# Shaping a nanobody against aspartate ammonia-lyase

The target, a bacterial aspartate ammonia-lyase: MANTSTTGAAGEHYVMCQLLRRGLIAALAPTGVPNADIIVTDEIGDKLCAVQVKTRLKPGSDKGWHMSVKHERIISPNIYYCFVGFETQPPGCWIMPSDVVADVLKRSHAHWLAQPGKNGQAHKENDMRRLCESYDHENFLPEFSLGWLDPYKDRWDLLEAATKE

The starting nanobody, numbered sequentially along its chain: QVQLQESGGGLVQAGGSLRLSCAASERLSRLKVVGWFRQAPGREREFLAQINLSVDYTYYAESVKDRTTISRDNAKNTVYLEMNNLNADDTGIYFCAAARFPPRLTPGTPDYWGQGTQVTVSS

Structure prediction before any mutation:
């Protein structure tokens, strides 16, 4: 079985590498810090942002990352996600504001609940969420069709801007 | 509550160009996306173009992408649509639209709509 803790650590270290190469000061968050894997600042240290890293080795059938209901509620101008995909070389990385992620998770789950399930049975509420590269099968959420992540691909500049005034 | 005001419409000859403006009543930074739709008589509103303001990324409808440009001026709180090589099928009412979410506009997703500006292309 793949070791999920080492997969997550690999993603975090990949993001750390990318941030440091770009001249940002970045550190892994201490144990117990909520909603952050990495703390990022510029050389002055006056403004910080927090980054959560979500990592996959393979995209799966829905080309997504595991999320949970709590991510619908994490909304802050100082919190970003880095979604990492190791299925390509170099790895794919998408830098996304927390409010965009929260909105997609909320809308996609609500739509899924409203669809008939297997054999027409109603879907049951649960805490699982997926951040996917596409939600556009059968006109499902066309505003998140394939390519909707393109604005966020390799956008390390969003983190640079977040650490400056 | 955001108000959007379009300007720049009117009569244009076929093969000509136009530039529409959409002025917002507040800073563009408070919006996620601003875009343009058009509506020909008897037809539904058709998406043309949008700009995702926080990430400075543009999307265009396939039917117009080779002759259309969307841009912005943050100092004037204004988004522009330029269209070239107009033809009679471009006649209609052009609407500015904006949303705080989601990142891509469809006819049902804008939080705010302008009143529209008429564009008429003569042959």
């Amino acid at each position: 079985m793949a070791n999920t803790s080492t997969t997550g650590a690999a993603g975090e270290h990949y993001v750390m590498c990318q941030l440091l190469r770009r001249g940002l000061i970045a550190a892994l968050a201490p144990t117990g810090v909520p909603n952050a894997d990495i703390i990022v600042t510029d050389e002055i240290g006056d403004k910080l942002c927090a980054v959560q890293v979500k990592t996959r080795l393979k995209p799966g059938s829905d080309k997504g990352w595991h999320m949970s209901v709590k991510h619908e509620r994490i909304i802050s101008p100082n919190i970003y996600y880095c979604f990492v995909g190791f299925e390509t070389q170099p790895p794919g990385c998408w830098i996304m504001p927390s409010d965009v992620v929260a909105d997609v998770l909320k809308r996609s789950h609500a739509h899924w609940l409203a669809q008939p399930g297997k054999n027409g049975q109603a879907h049951k509420e649960n805490d699982m969420r997926r951040l996917c590269e596409s939600y556009d099968h059968e006109n499902f959420l066309p505003e998140f069709s394939l390519g909707w992540l393109d604005p966020y691909k390799d956008r390390w500049d969003l983190l640079e801007a977040a650490t400056k005034e | 509550q955001v108000q959007l005001q379009e300007s720049g419409g009117g009569l244009v000859q076929a093969g000509g160009s136009l530039r529409l403006s959409c002025a917002a009543s507040e800073r563009l930074s408070r919006l996620k996306v601003v875009g343009w739709f058009r509506q020909a008589p008897g037809r539904e509103r058709e998406f043309l173009a949008q700009i995702n303001l926080s990430v400075d990324y543009t999307y265009y409808a396939e039917s117009v992408k080779d002759r259309t440009t969307i841009s912005r001026d943050n100092a004037k709180n204004t988004v522009y649509l330029e269209m070239n090589n107009l033809n009679a099928d471009d006649t209609g009412i052009y609407f500015c639209a904006a949303a705080r979410f989601p990142p891509r506009l469809t006819p049902g997703t804008p939080d705010y709509w302008g009143q529209g500006t008429q564009v008429t292309v003569s042959s």

Every structure and outcome here reflects how a prediction sees the interface, and none comes from a laboratory measurement.

## CDR1, CDR3 and the target's D99 and D103

What does K32H/F101H do to the nanobody? Its K32, in CDR1, forms a salt bridge with the target's D99, and its F101, in CDR3, rests against the target's D103. The variant is a poorer predicted binder than the starting design, which remains the parent, the design that each round builds on. No reliable pose emerges. Histidine is usually uncharged and is more polar than phenylalanine, so either the salt bridge or the packing could suffer.

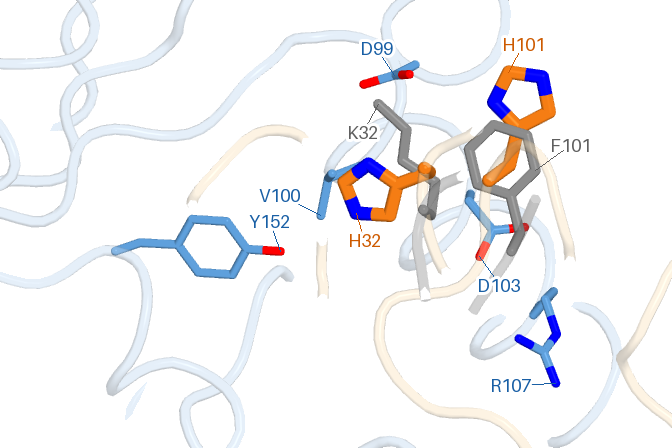
K32H/F101H near the target's D99, V100, D103, R107 and Y152, with old side chains gray, new ones orange and target residues blue. These views use one predicted model apiece and draw its polar contacts as dashes; only those that persist from model to model count as bonds in the text.

## CDR2 and the target's P151 to L158

How does V55I/T106N compare? The binder's V55, in CDR2, packs against the target's Y152 and L158 and makes a backbone hydrogen bond to R155, while T106 in CDR3 only grazes the target's P142. The variant is about as good a predicted binder as the parent, which stays. I55 keeps valine's contacts and reaches the target's P151, and N106 finds no lasting partner. The binder's Y57 and Y59, however, lose their packing on D150 and P151 respectively, so gains and losses may cancel.

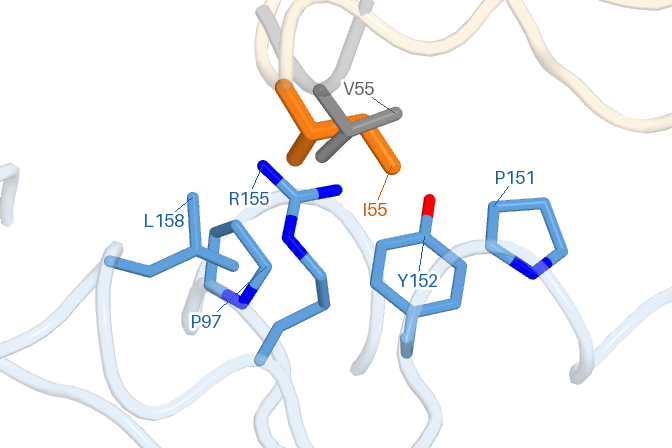
V55I with the target's P97, P151, Y152, R155 and L158.

## CDR3 and the target's E143 to W148

What happens with P102D/R104S? In the binder's CDR3, P102 brushes the target's E143 and F144, and R104 lies loosely against E143, S145, G147 and W148. The result is a far poorer predicted binder, with no trustworthy placement on the target. The pair removes a positive charge and adds a negative one near the acidic E143, which plausibly disfavors binding.

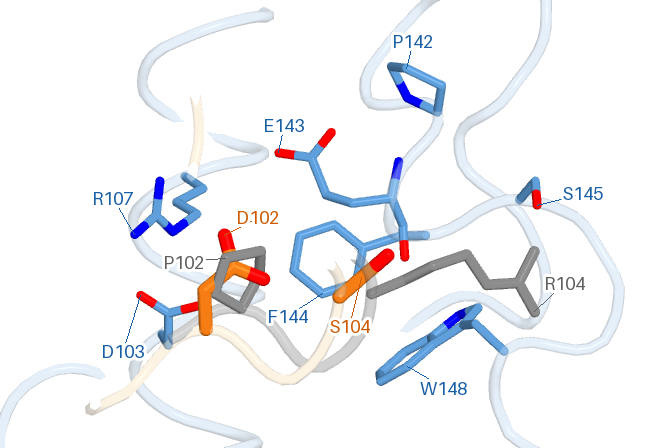
P102D/R104S laid onto the parent's pose, near the target's D103, R107, E143, F144 and W148.

And with P102L/R104L? The same proline and arginine, both in light contact with the target's loop, now give way to hydrophobic side chains. This too is a far poorer predicted binder, and its pose is uncertain. Leucine may be too bulky at 102 or too nonpolar at 104, and the pair cannot tell us which.

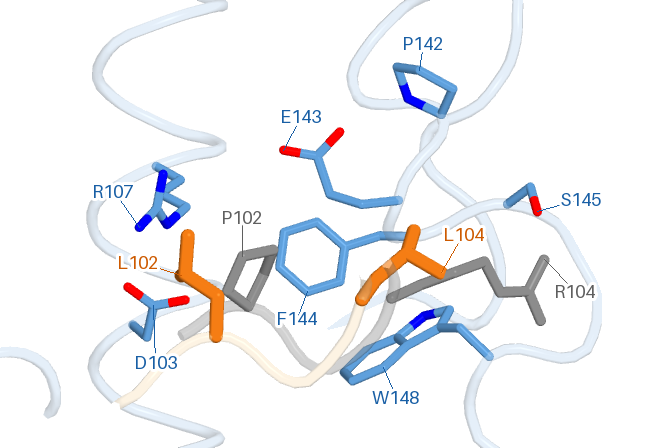
P102L/R104L laid onto the parent's pose, near the target's D103, R107, E143, F144 and W148.

## CDR2 and position 104

What is the effect of Y57D? The binder's Y57, in CDR2, lies against the target's D150 and P151. This one change makes a far poorer predicted binder, for which no dependable pose is found. Aromatic rings pack well on proline, and aspartate probably gives up that fit while bringing a negative charge close to D150.

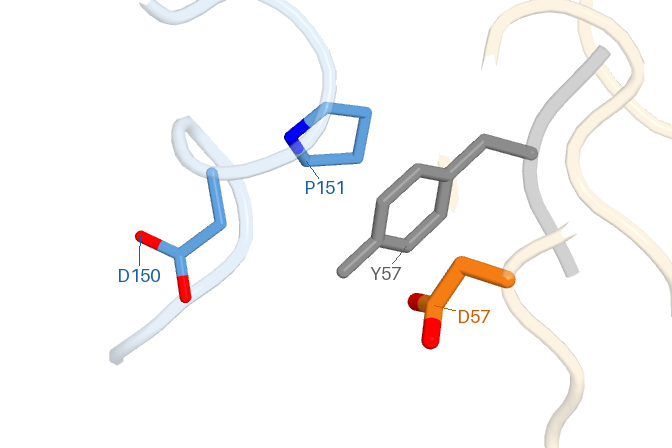
Y57D beside the target's D150 and P151.

Where does Y57F/R104Y lead? The binder's Y57 covers the target's D150 and P151, and its R104 skims the loop from E143 to W148. A far poorer predicted binder results, again without a settled pose. Phenylalanine lacks only tyrosine's hydroxyl, so suspicion falls more on the exchange of a flexible, charged arginine for a stiff ring, although this round does not separate the two.

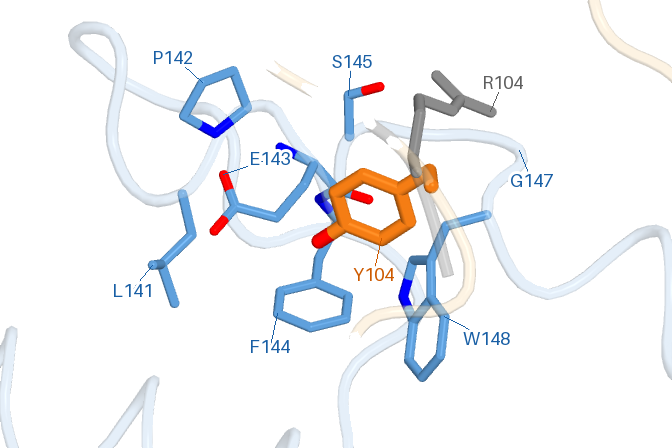
R104Y laid onto the parent's pose, near the target's P142, E143, F144, S145 and W148.

How does S54T/R104H fare? The binder's S54, in CDR2, just reaches the target's L158, and R104 has its loose contacts around E143 and W148. The variant is a poorer predicted binder and cannot be placed with confidence. Histidine may lack the reach and steady charge needed at 104, though threonine's extra methyl could also contribute. The starting design is still the parent.

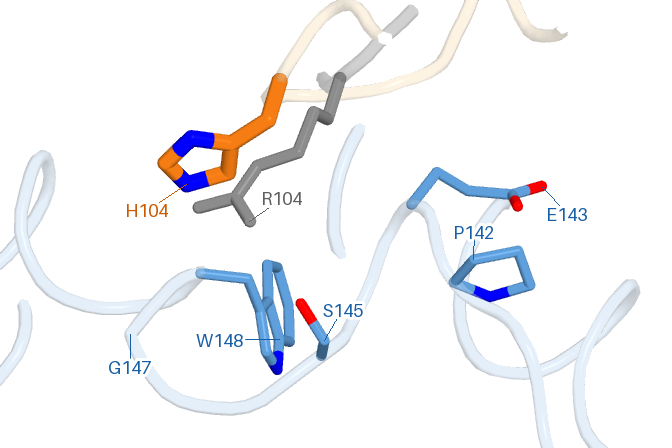
R104H with the target's P142, E143, S145, G147 and W148.

## Along CDR3

What comes of P102G/T106S? The binder's P102 lightly touches the target's E143 and F144, and T106 does the same at P142. The variant is neither a better nor a poorer predicted binder, and the parent is kept. G102 makes faint contact with the target's D103, R107, E143 and F144, and S106 still grazes P142. The binder's R104 gains a hydrogen bond to the backbone of L146, perhaps because the loop is freer, but without clear benefit.

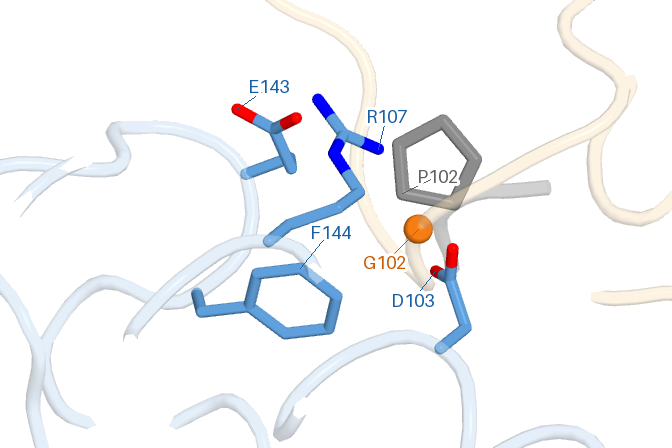
P102G with the target's D103, R107, E143 and F144.

What does R104K do? The binder's arginine sits beside the target's E143, S145, G147 and W148 without gripping any of them. With lysine, the design is a better predicted binder and becomes the parent. K104 packs against E143 and W148, forms a backbone-to-backbone hydrogen bond with E143, and also hydrogen-bonds to S145 and the backbone of L146. Lysine keeps the positive charge, and its compact tip probably fits this loop more closely than arginine's broad, flat one.

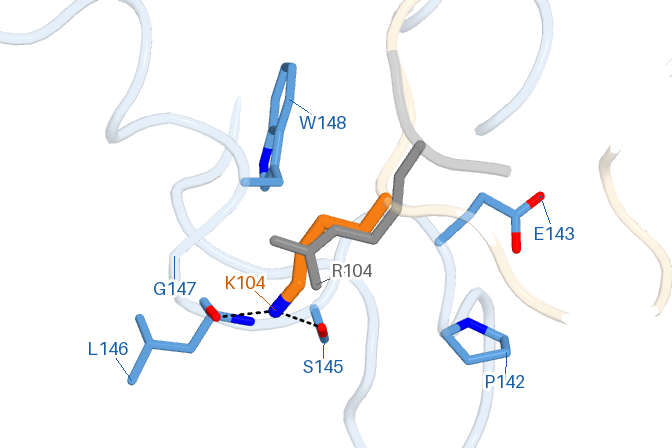
R104K with the target's P142, E143, S145, L146, G147 and W148.

How does the new parent respond to F101V? Its F101 packs against the target's D103, R107 and F144. Valine makes it a poorer predicted binder, with no convincing pose, and is dropped. Although still hydrophobic, valine is probably too short to cover the surface that the ring spans.

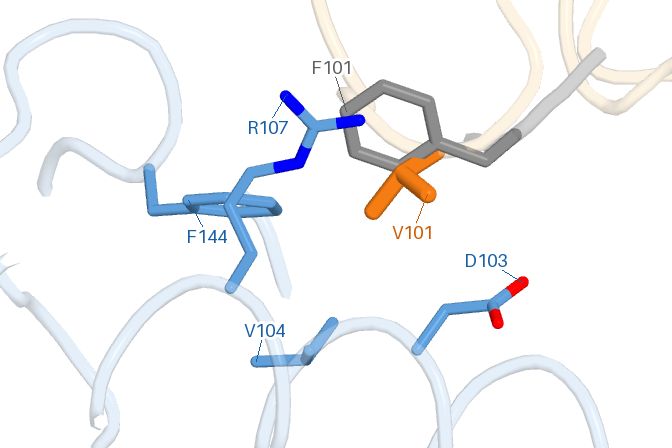
F101V with the target's D103, V104, R107 and F144.

What about P103K? The binder's P103 nestles against the target's E143 and F144. The variant is a far poorer predicted binder, and its position on the target is unresolved. Lysine might seem a natural partner for E143, but this part of the loop may simply have no room for a long side chain.

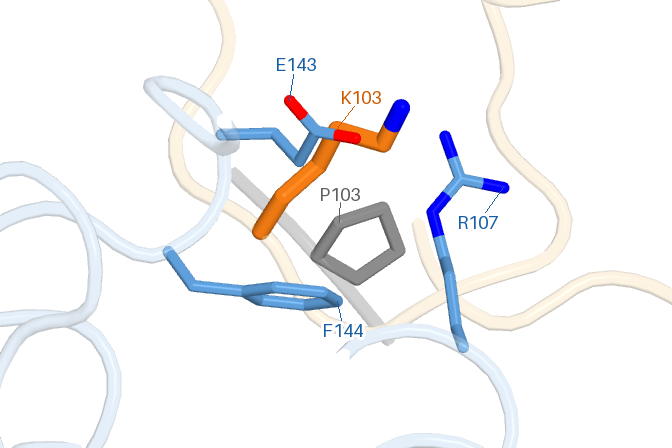
P103K with the target's R107, E143 and F144.

## CDR3 together with CDR1 and CDR2

What follows from K32E/K104L? The binder's K32 pairs with the target's D99, and K104 packs and hydrogen-bonds along the loop from E143 to W148. Replacing both gives a far poorer predicted binder with no credible pose. Glutamate would be expected to repel D99, and leucine has no side-chain group that can donate a hydrogen bond, so either could be responsible.

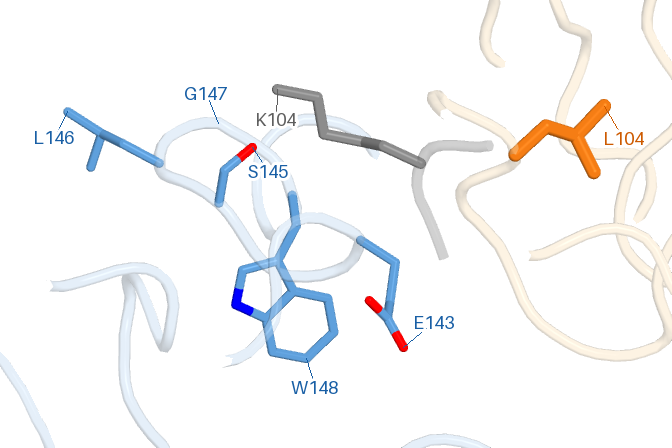
K104L laid onto the parent's pose, near the target's E143, S145, L146, G147 and W148.

How does Y59D/P103E turn out? In this parent, Y59 of CDR2 hydrogen-bonds to the backbone of the target's G147 and W148 and packs on P151, while the binder's P103 rests on E143 and F144. The variant is a far poorer predicted binder that settles into no clear pose. Both changes bring negative charge toward a surface that already carries E143 and D150, a likely source of repulsion.

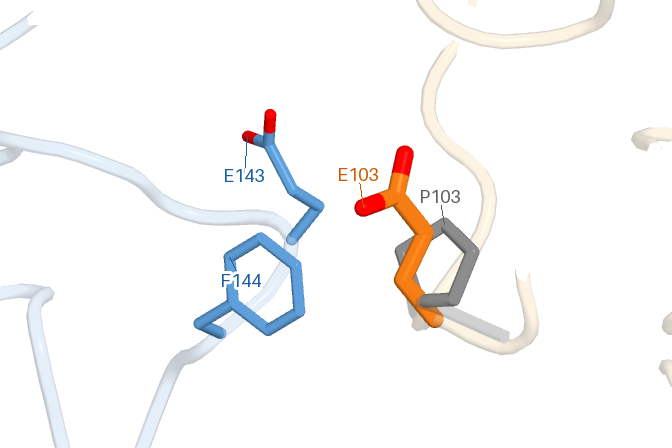
P103E laid onto the parent's pose, beside the target's E143 and F144.

What does R100K/P103G bring? In the binder's CDR3, R100 has no stable contact with the target, and P103 packs against E143 and F144. The pair makes a far better predicted binder, which takes over as the parent. The new residues touch only lightly, K100 at the target's D103 and R107, and G103 at E143 and F144. Nearby, the binder's F101 gains packing on E143, and T109 replaces T106 against P142. These modest shifts do not fully explain so large a gain. Glycine may let the loop seat itself more comfortably, but neither change is tested alone.

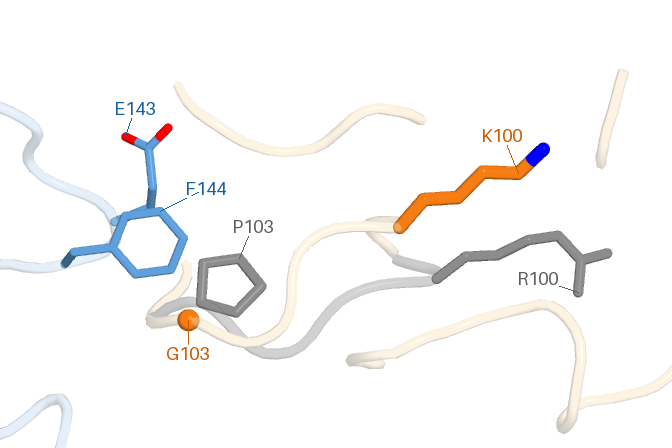
R100K/P103G with the target's E143 and F144.

## Around the target's D150, P151 and Y152

What does Y57F do by itself? The binder's Y57 still lies on the target's D150 and P151. The variant is an equally good predicted binder, or nearly so, and the parent stands. F57 keeps the same packing, which suggests that the ring matters more than the hydroxyl. It also points to R104Y as the likelier problem in Y57F/R104Y, though that round had a different parent.

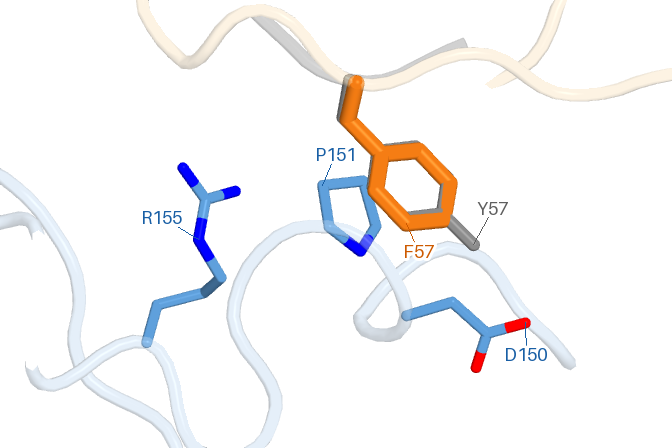
Y57F with the target's D150, P151 and R155.

What is the result of Y59T/P102G? The binder's Y59 packs on the target's P151 and hydrogen-bonds to the backbone of G147 and W148, and its P102 now packs on V100 and F144. The variant is a better predicted binder and is carried forward. T59 has no persistent target contact, but G102 makes a backbone hydrogen bond to the target's Y152. The binder's N52 also gains a hydrogen bond to Y152, while K32 adds packing on V100 and V55 on P151. Smaller residues may let the loops close in around Y152. Since P102G/T106S was neutral earlier, any benefit from this glycine probably depends on the other changes.

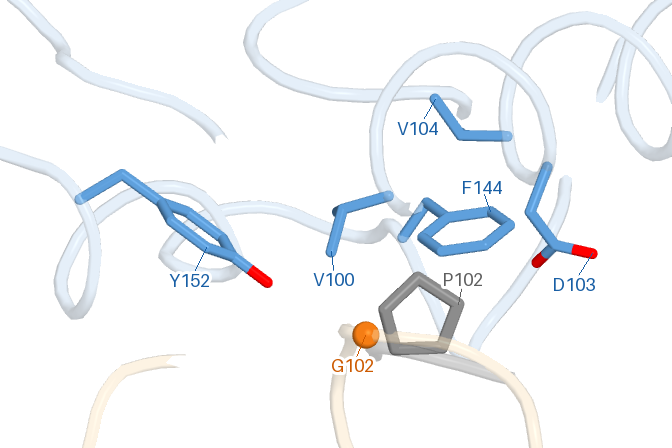
P102G with the target's V100, D103, V104, F144 and Y152.

## What this target wants from a binder

The best design carries Y59T/R100K/P102G/P103G/R104K. It is a far better predicted binder than the start, and its interface is modelled with confidence.

Its sequence: QVQLQESGGGLVQAGGSLRLSCAASERLSRLKVVGWFRQAPGREREFLAQINLSVDYTTYAESVKDRTTISRDNAKNTVYLEMNNLNADDTGIYFCAAAKFGGKLTPGTPDYWGQGTQVTVSS

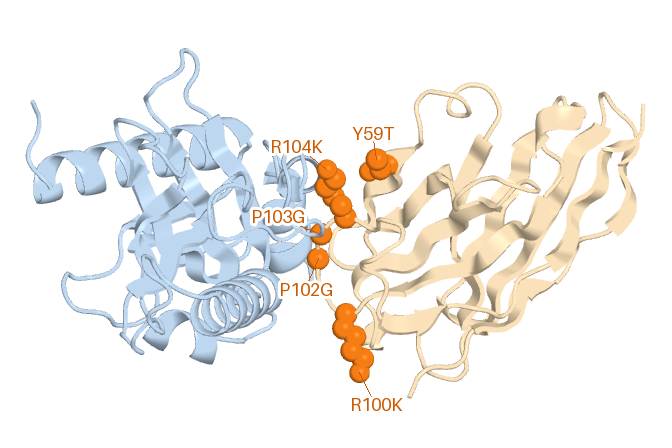
The whole final complex, with the target pale blue, the binder pale orange and side chains that differ from the start as orange spheres.

In CDR3, the predictions favor lysine at 104, where it packs and hydrogen-bonds along the target's E143 to W148 loop, and phenylalanine at 101, against the target's R107, E143 and F144. Between them they favor glycines at 102 and 103, though these succeed only alongside Y59T and R100K. The binder's T109 adds packing on the target's P142 and E143.

In CDR1 and CDR2, they favor keeping K32 opposite the target's D99, an aliphatic side chain at 55 against Y152 and L158, and an aromatic ring at 57 over D150 and P151. The binder's N52 supplies a hydrogen bond to Y152, and the tyrosine at 59 appears dispensable.

The predictions argue against shrinking the ring at 101, putting a long charged side chain at 103, or giving up the positive charge at 104. They also argue against new acidic residues facing this acid-rich site: every variant that adds one is a far poorer predicted binder, although only Y57D tests that alone.